A phenylalanine juts from a helix of the target, an antitoxin, with a tryptophan, a tyrosine and a glutamate sharing the same patch of surface. Here an antibody Fv directed at that patch is mutated step by step, each time starting from the best version so far, the working design. Every structure and every effect on binding is a computer prediction, and none has been measured.

Target sequence: MSEAEDRIVVNPKVMGGKPIIKGTRIPVYFILELLSNGWSIDDILREYPHLSREDVLAAIKYAAKVLREKVIVKA

Starting antibody: VH: QVQLVQSGAEVKKPGASVKVSCKASGYDLIFFAINWMRQAPGQGLEWMGWIHHIMESEKYADKFQGRVTFTLDTSISTAYMELSRLRSDDTAVYYCARALHLDVAGHGYWGQGTLVTVSS VL: DVVMTQSPLSLPVTLGQPASISCRSSQSLLDDFGNTWLHWYLQKPGQSPQLLIYKVPNRFSGVPDRFSGSGSGTDFTLKISRVEAEDVGVYYCMQNFEDPSTFGQGTKLEIK

The predicted pose of the binder on its target:
């Protein structure tokens, strides 16, 4: 079962339709911005105490899935 | 060691503008909204709005829409609030603040305040 | 806008005695995840506000355990079990469940 897909939602009326963590207004891209700036998963969970590790991993998995599908035809 | 340090007190005439700075240290300014509040002498606290760098968003309380502008200079970790067309009832201490955590919009860290006096 | 109403507005208290401050919101501050977006601040004379309680009932780090926050939906209480001289100042409740963030009128606590 893909729990990552259950944890990430797209709502056109929230954040301009950007993918968010379900039940929040936190964009997937913002999680990636934190990680790219050297934040650990534990650092993120400290700042978002209601998120689970699975929520953060789902954001990463979602981004990986999008990137895999986007580059198939042209490299 | 999150700190917000604001610029010094200002005295202005009605019709002028004021620009208050808020220098952030102990964290990277781009990840958190900066909220602005004010407090007239002897009065309570009033929210003016917020600005968030990464989310490329700002919100202004309706009362201040059209008169207030928030900006950020991320290269020097500084937020600015500019209030134009000043009136005597804009005399207040102006505060910047940051949330305690990203998930907590409560204002955990406050600047020391900047007194702006508007007198004719 | 969410209206925040505090009572009392003036609270003279005997040193060492308990104190209680009430705050009421015009709508529920409870979100779908069980968070209550109600916060308490103390503004000591001449200082900026300082956080005491965030998302009731959570006490901010370094705040003495004689401070406690409680409440349901729209009715909230800040309690000080034994008032000390350093507790003098103006107490504010604040909501940020929705914009604009709004504050109560303030409760001035004094030692009588």
């Amino acid at each position: 079962m893909s729990e990552a897909e259950d944890r990430i939602v797209v709502n056109p009326k929230v954040m301009g339709g950007k993918p968010i963590i379900k039940g929040t207004r936190i964009p997937v891209y913002f999680i990636l911005e934190l990680l790219s700036n050297g934040w650990s998963i534990d650092d993120i969970l400290r700042e978002y105490p209601h998120l689970s590790r699975e929520d953060v991993l789902a954001a990463i998995k979602y981004a990986a899935k999008v990137l895999r599908e986007k580059v198939i035809v042209k490299a | 060691q999150v700190q917000l340090v604001q610029s010094g007190a200002e005295v202005k005439k009605p019709g002028a503008s004021v620009k208050v700075s808020c220098k952030a240290s102990g964290y990277d300014l781009i990840f958190f909204a900066i909220n602005w509040m004010r407090q007239a002498p002897g009065q309570g606290l009033e929210w003016m709005g917020w600005i968030h760098h990464i989310m490329e968003s700002e919100k202004y309380a309706d009362k201040f829409q059209g008169r207030v502008t928030f900006t950020l200079d991320t290269s020097i970790s500084t937020a600015y609030m500019e209030l134009s067309r000043l009136r005597s009832d804009d005399t207040a201490v102006y505060y910047c603040a940051r949330a305690l955590h990203l998930d907590v919009a409560g204002h955990g860290y406050w600047g020391q305040g900047t007194l702006v006096t508007v007198s004719s | 806008d969410v209206v925040m109403t505090q009572s009392p507005l003036s609270l003279p208290v005997t040193l060492g005695q308990p104190a209680s401050i009430s705050c009421r919101s015009s709508q529920s501050l409870l979100d779908d995840f069980g968070n209550t977006w109600l916060h308490w601040y103390l503004q000591k004379p001449g200082q900026s506000p300082q956080l005491l309680i965030y998302k009731v009932p959570n006490r901010f780090s370094g705040v003495p355990d004689r401070f406690s926050g409680s409440g349901s939906g729209t009715d909230f209480t800040l309690k000080i079990s034994r008032v000390e001289a350093e507790d003098v100042g103006v107490y504010y409740c604040m909501q940020n469940f929705e914009d604009p963030s709004t504050f109560g009128q303030g409760t001035k606590l004094e030692i009588k």

Residues are numbered sequentially along each chain, without an antibody numbering scheme. At the start, heavy-chain His52, Ile54 and Leu102 gather around that phenylalanine, target Phe30. Heavy-chain Phe31 rests against target Leu34, Asn37 and Trp39, while light-chain Phe33 covers target Gly23 in a nearby loop.

The first step changes heavy-chain phenylalanine 31 to leucine and aspartate 103 to glutamate. Predicted affinity is far lower, and the starting antibody remains the working design. Heavy-chain Asp103 lies against target Tyr48 and Pro49, its backbone hydrogen-bonded to that of target Glu47. Glutamate keeps the charge on a longer arm, and leucine offers target Trp39 no aromatic face. Either could spoil the fit, but the mutant cannot be placed reliably on the target, so its contacts are unknown.

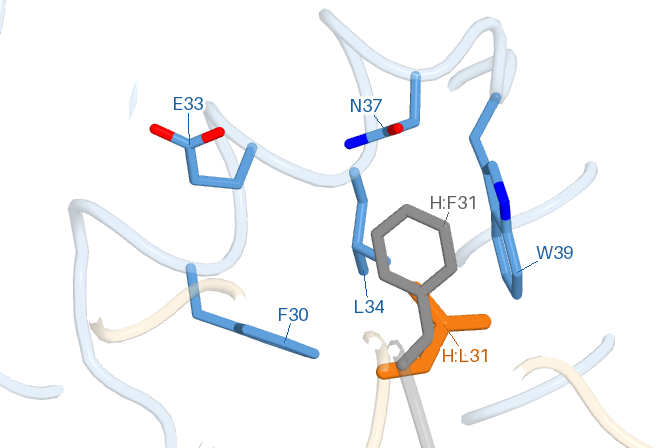
Heavy-chain phenylalanine 31 to leucine, with the old side chain gray, the new one orange, and target residues including Leu34, Asn37 and Trp39 blue. Only one of the repeated predictions is pictured each time, with dashes for its possible hydrogen bonds; the text follows the consensus of the predictions, so the two can differ.

Changing heavy-chain histidine 52 to phenylalanine and leucine 102 to phenylalanine gives higher predicted affinity, and both mutations are kept. Heavy-chain Phe52 meets target Phe30 as the histidine did, with a less polar ring. Heavy-chain Phe102 retains target Phe30 and Tyr48, gives up the leucine's contacts with Trp39 and Glu47, and reaches Met15, Arg25, Ile26 and Pro27. A broad nonpolar ring plausibly suits this largely hydrophobic surface, though the two mutations cannot be credited separately.

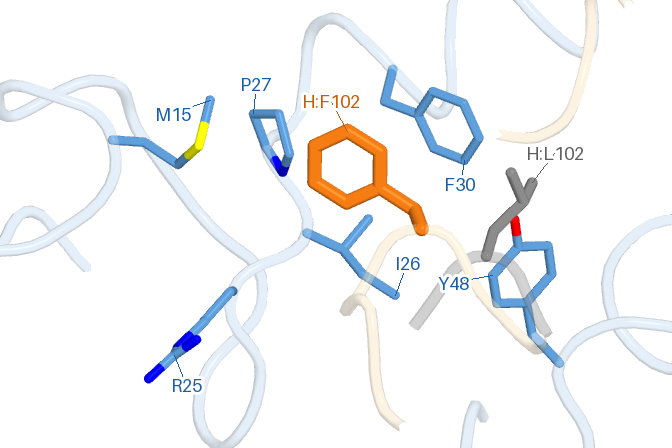
Heavy-chain leucine 102 to phenylalanine among target Met15, Arg25, Ile26, Pro27, Phe30 and Tyr48, with the old antibody overlaid on the new pose.

Next come heavy-chain isoleucine 34 to methionine, leucine 100 to histidine, valine 104 to proline and glycine 108 to histidine. Predicted affinity is higher, so all four join the working design. None of these positions touches the target steadily, before or after. Elsewhere, heavy-chain Arg98 gains a salt bridge to target Glu47, while some packing on target Tyr48 and Ile26 disappears. Adding proline and removing glycine both restrict a backbone, so the benefit may come indirectly, from the shape of the CDR-H3 loop.

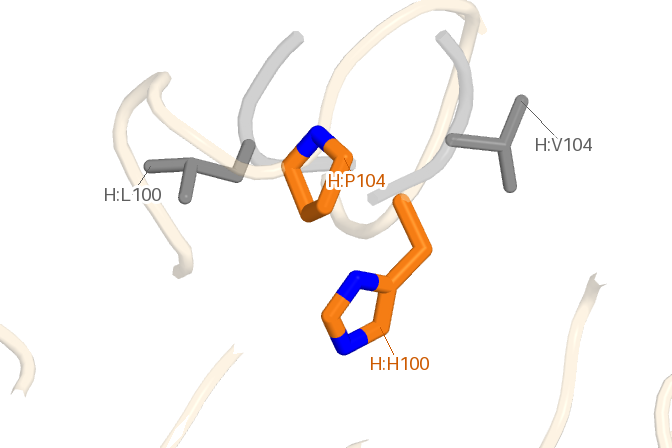
Heavy-chain leucine 100 to histidine and valine 104 to proline, with the old antibody overlaid on the new pose and no target residue near enough to draw.

With heavy-chain arginine 98 to lysine, phenylalanine 102 to valine and aspartate 103 to serine, plus light-chain phenylalanine 33 to asparagine, predicted affinity is much lower. The set is dropped, and it yields no dependable model of the complex. In the working design, these residues supply the salt bridge to target Glu47, the ring against Pro27 and Phe30, a hydrogen bond to His50, and cover for Val9, Ile20, Lys22 and Gly23. Shorter side chains probably leave much of that out of reach.

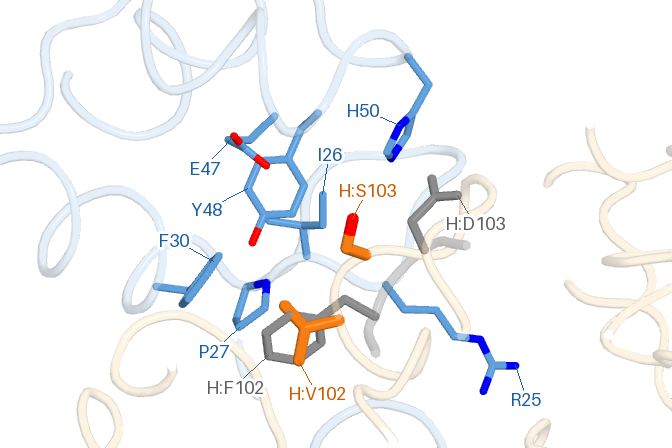
Heavy-chain phenylalanine 102 to valine and aspartate 103 to serine, near target Ile26, Pro27, Phe30 and His50.

Heavy-chain phenylalanine 31 to valine is then paired with light-chain tryptophan 37 to aspartate. Predicted affinity comes out far lower, and neither is kept. The phenylalanine spans target Leu34, Asn37 and Trp39, and the tryptophan leans on target Arg25. Aspartate might seem a natural partner for arginine, but no convincing bound arrangement emerges. Losing both rings may cost more than a charge pair could repay.

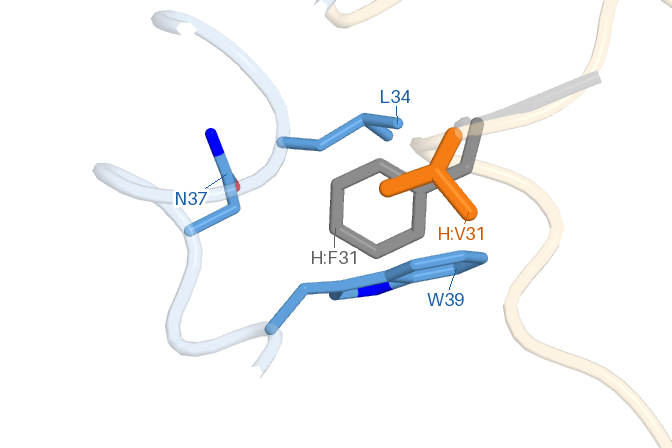
Heavy-chain phenylalanine 31 to valine, facing target Leu34, Asn37 and Trp39.

Mutating heavy-chain arginine 98 to glutamine and phenylalanine 102 to methionine lowers predicted affinity, so the working design stands. Neutral glutamine loses the salt bridge to target Glu47 and finds no steady substitute. Methionine still reaches target Met15 and Arg25 but no longer Ile26, Pro27 or Phe30, and light-chain Phe33 slips off target Ile20. Both the missing charge and the thinner packing could contribute.

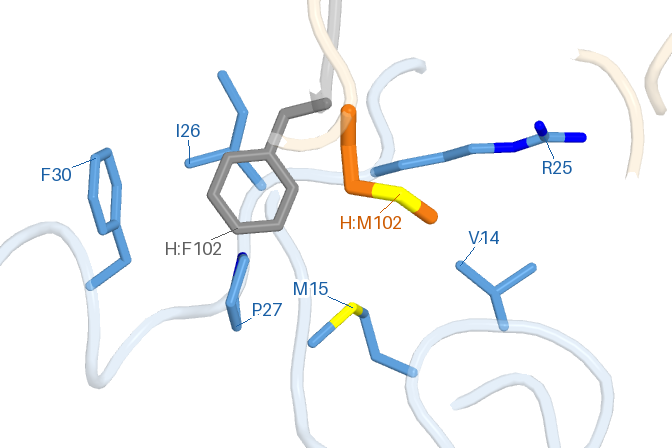
Heavy-chain phenylalanine 102 to methionine, with target Met15, Arg25, Ile26, Pro27 and Phe30.

The next step combines heavy-chain phenylalanine 31 to methionine with light-chain aspartate 32 to glutamine. Predicted affinity is far lower, and the pair is discarded. Flexible methionine may be a poor stand-in for a flat ring against target Leu34 and Trp39, and glutamine may not preserve the aspartate's hydrogen bond to target Asn11. The modelled complex is too uncertain to check either idea.

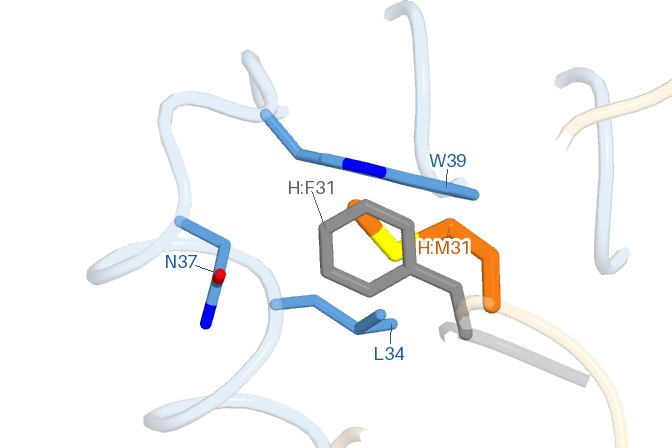
Heavy-chain phenylalanine 31 to methionine, beside target Leu34, Asn37 and Trp39.

Heavy-chain isoleucine 54 to tyrosine is tried with light-chain tryptophan 37 to tyrosine. Predicted affinity is higher, and both are carried forward. Heavy-chain Tyr54 keeps the isoleucine's contacts with target Phe30 and Glu33 and adds Tyr29, which heavy-chain Met55 releases. Heavy-chain Phe31 trades target Trp39 for Phe30 and Glu33. Light-chain Tyr37 has no steady contact where the tryptophan met target Arg25, and heavy-chain Phe102 also leaves that arginine. Fuller aromatic coverage of the helix is a plausible source of the gain, though neither mutation is tested alone.

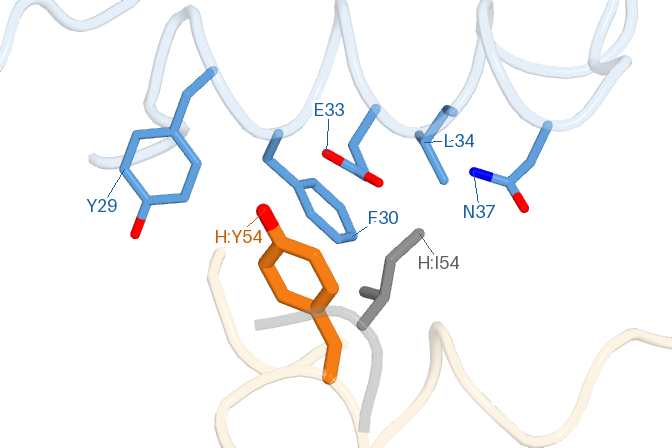
Heavy-chain isoleucine 54 to tyrosine, alongside target Tyr29, Phe30 and Glu33.

After heavy-chain glutamate 56 to glycine and light-chain leucine 30 to valine, predicted affinity is about the same, and the working design is left as it is. Neither position has a lasting contact with the target in either form, which may explain the tolerance. Heavy-chain Phe52 loses its contact with target Phe30 at little apparent cost.

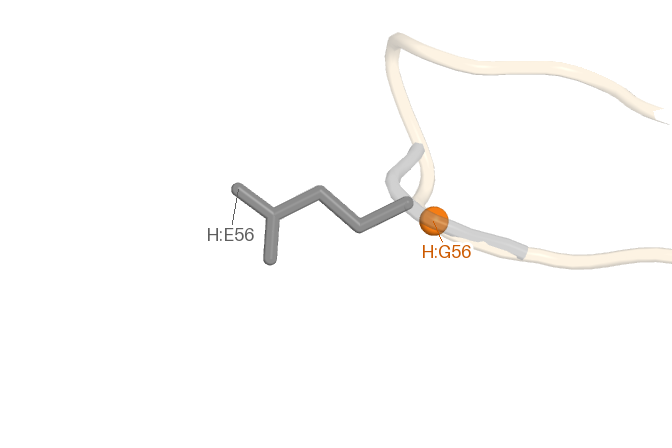
Heavy-chain glutamate 56 to glycine, with no target residue close enough to show.

Another step takes heavy-chain phenylalanine 31 to serine, phenylalanine 32 to lysine and tyrosine 54 to alanine, and light-chain phenylalanine 33 to tyrosine. Far lower predicted affinity rules the set out. Serine and alanine remove the rings lying along the target helix from Tyr29 to Asn37, lysine replaces a ring against target Trp39 and Glu47, and tyrosine adds a hydroxyl to the ring at target Gly23 and Thr24. No trustworthy pose is found, but lost aromatic packing is a likely cause.

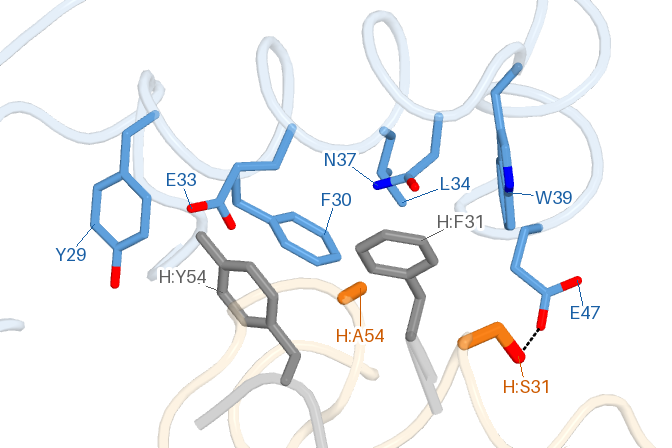
Heavy-chain phenylalanine 31 to serine and tyrosine 54 to alanine, with target Tyr29, Phe30, Glu33, Leu34 and Asn37.

Heavy-chain phenylalanine 31 to glycine, histidine 100 to lysine and aspartate 103 to glycine, together with light-chain phenylalanine 33 to serine, leave predicted affinity much lower and are set aside. In the current working design, heavy-chain His100 hydrogen-bonds to the backbone and side chain of target Glu47 and touches Tyr48, while heavy-chain Asp103 sits against target Ile26 and Tyr48. Lysine complements glutamate in charge but may miss the histidine's geometry, and the other mutations strip away packing surface. Where this mutant would sit is unresolved.

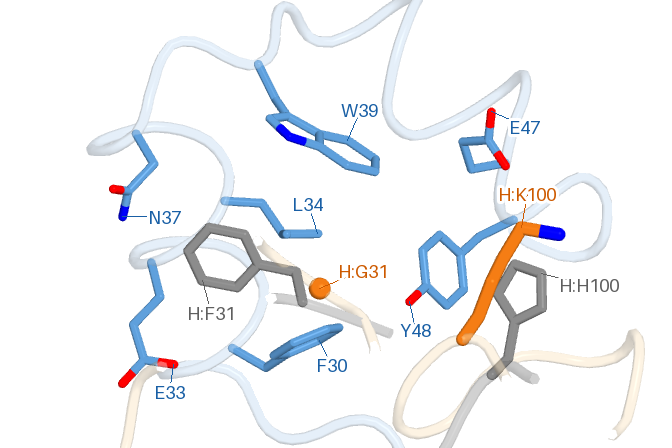
Heavy-chain phenylalanine 31 to glycine and histidine 100 to lysine, near target Phe30, Leu34, Glu47 and Tyr48.

The following step changes heavy-chain phenylalanine 52 to leucine and aspartate 103 to asparagine. Predicted affinity is far lower, so neither is adopted. Leucine removes a ring from beside target Phe30, and asparagine keeps nearly the shape that fits against target Ile26 and Tyr48. The old contacts do not explain so large a loss, and the new ones cannot be modelled with confidence.

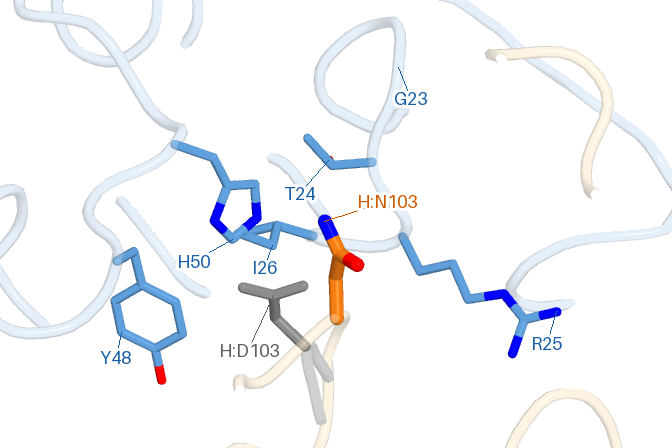
Heavy-chain aspartate 103 to asparagine, with target Arg25, Ile26, Tyr48 and His50.

Combining heavy-chain tyrosine 54 to tryptophan and arginine 98 to lysine with light-chain phenylalanine 33 to methionine and tyrosine 54 to serine gives lower predicted affinity, and the working design holds. Most contacts survive: tryptophan lies on target Tyr29, Phe30 and Glu33, lysine pairs with Glu47, and methionine covers Gly23 and Thr24. Light-chain position 54 has no steady contact either way. Heavy-chain Phe31, however, exchanges target Glu33 for Trp39, and heavy-chain Asp103 loses target Tyr48. Substitutes can apparently keep the same partners while the overall fit worsens.

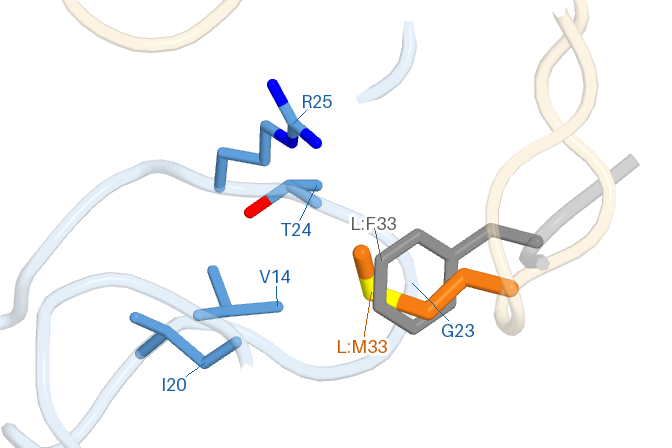
Light-chain phenylalanine 33 to methionine, by target Ile20, Gly23, Thr24 and Arg25.

For heavy-chain phenylalanine 32 to glutamate and phenylalanine 52 to isoleucine, predicted affinity is far lower, and both are left behind. The original rings touch target Trp39 and Glu47, and target Phe30, respectively. Besides removing them, this step could bring a negative charge next to target Glu47. Repulsion is a reasonable guess, with no reliable structure to confirm it.

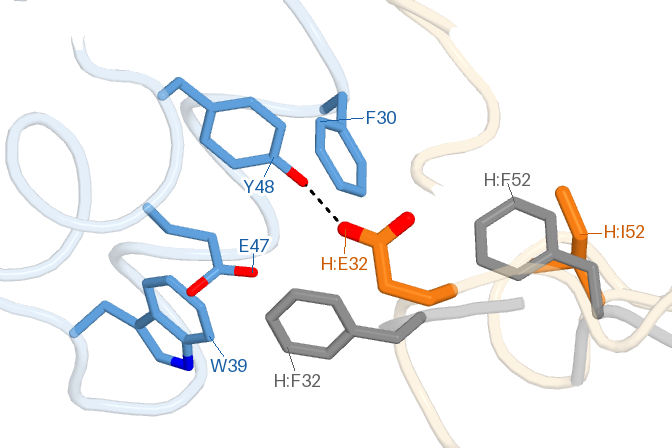
Heavy-chain phenylalanine 32 to glutamate and phenylalanine 52 to isoleucine, with target Phe30, Trp39, Glu47 and Tyr48.

Next are heavy-chain phenylalanine 31 to tyrosine, histidine 100 to phenylalanine and phenylalanine 102 to tyrosine, with light-chain lysine 55 to valine. Predicted affinity is much lower, and the set is rejected. The antibody shifts on the target. Heavy-chain Tyr31 keeps target Leu34 but leaves Phe30, Glu33 and Asn37 for Trp39 and a backbone hydrogen bond to Tyr48. Heavy-chain Phe100 cannot make the histidine's hydrogen bonds to target Glu47, and heavy-chain Tyr102 only grazes target Arg25 and Ile26. The light-chain lysine's faint contact with target His50 also goes. Aromatic character alone seems insufficient, perhaps because the placement of polar atoms matters too.

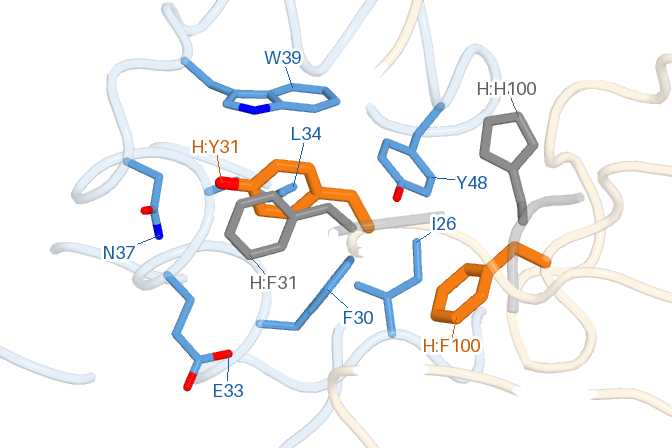
Heavy-chain phenylalanine 31 to tyrosine and histidine 100 to phenylalanine, among target Phe30, Leu34, Trp39 and Tyr48.

Changing heavy-chain phenylalanine 31 to leucine, tyrosine 54 to leucine, arginine 98 to tyrosine and phenylalanine 102 to tyrosine makes predicted affinity far lower, and none is retained. The leucines replace rings on the helix around target Phe30, the charge that pairs with target Glu47 is gone, and a hydroxyl is added to the ring among nonpolar target Met15, Ile26 and Pro27. Any of these could hurt, and the prediction settles on no clear binding mode.

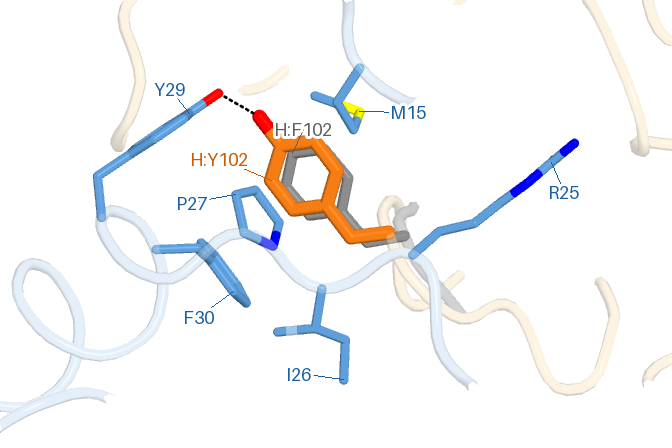
Heavy-chain phenylalanine 102 to tyrosine, near target Met15, Ile26, Pro27 and Phe30.

The best design overall is the working design formed at the eighth step. It carries heavy-chain Met34, Phe52, Tyr54, His100, Phe102, Pro104 and His108, and light-chain Tyr37. Its predicted affinity is far higher than that of the starting antibody, although its interface is modelled with only moderate confidence.

Final antibody: VH: QVQLVQSGAEVKKPGASVKVSCKASGYDLIFFAMNWMRQAPGQGLEWMGWIFHYMESEKYADKFQGRVTFTLDTSISTAYMELSRLRSDDTAVYYCARAHHFDPAGHHYWGQGTLVTVSS VL: DVVMTQSPLSLPVTLGQPASISCRSSQSLLDDFGNTYLHWYLQKPGQSPQLLIYKVPNRFSGVPDRFSGSGSGTDFTLKISRVEAEDVGVYYCMQNFEDPSTFGQGTKLEIK

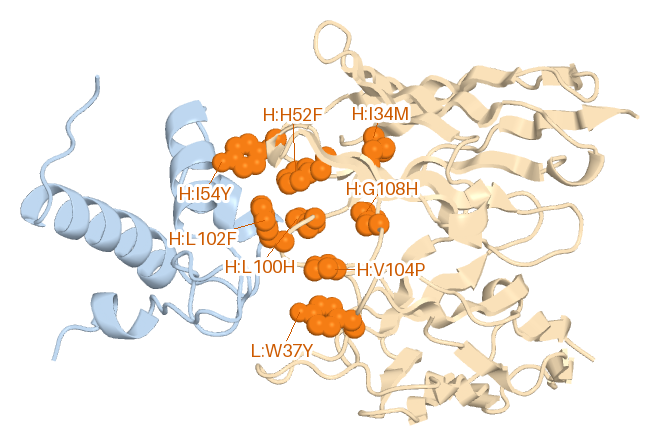
The whole final complex, with the target pale blue, the antibody pale orange and the side chains that differ from the start as orange spheres.

Against this target, the predictions favor aromatic packing around target Phe30, with polar partners for target Glu47. Heavy-chain Phe31, Phe52 and Tyr54 cover the helix, heavy-chain Phe102 reaches from it to target Met15, Ile26 and Pro27, and light-chain Phe33 rests on target Gly23 and Thr24. At target Glu47, the favored combination is a positive charge from heavy-chain Arg98, hydrogen bonds from heavy-chain His100 and the ring of heavy-chain Phe32, with aspartate retained at heavy-chain 103 beside target Tyr48.

The predictions argue against shrinking those rings, removing the positive charge or bringing an acid near target Glu47. Every variant that replaces heavy-chain Phe31, Phe102 or Asp103 has lower predicted affinity, even when the substitute is a close chemical relative. Because the mutations always come in groups, these preferences are firmer as a pattern than for any one residue.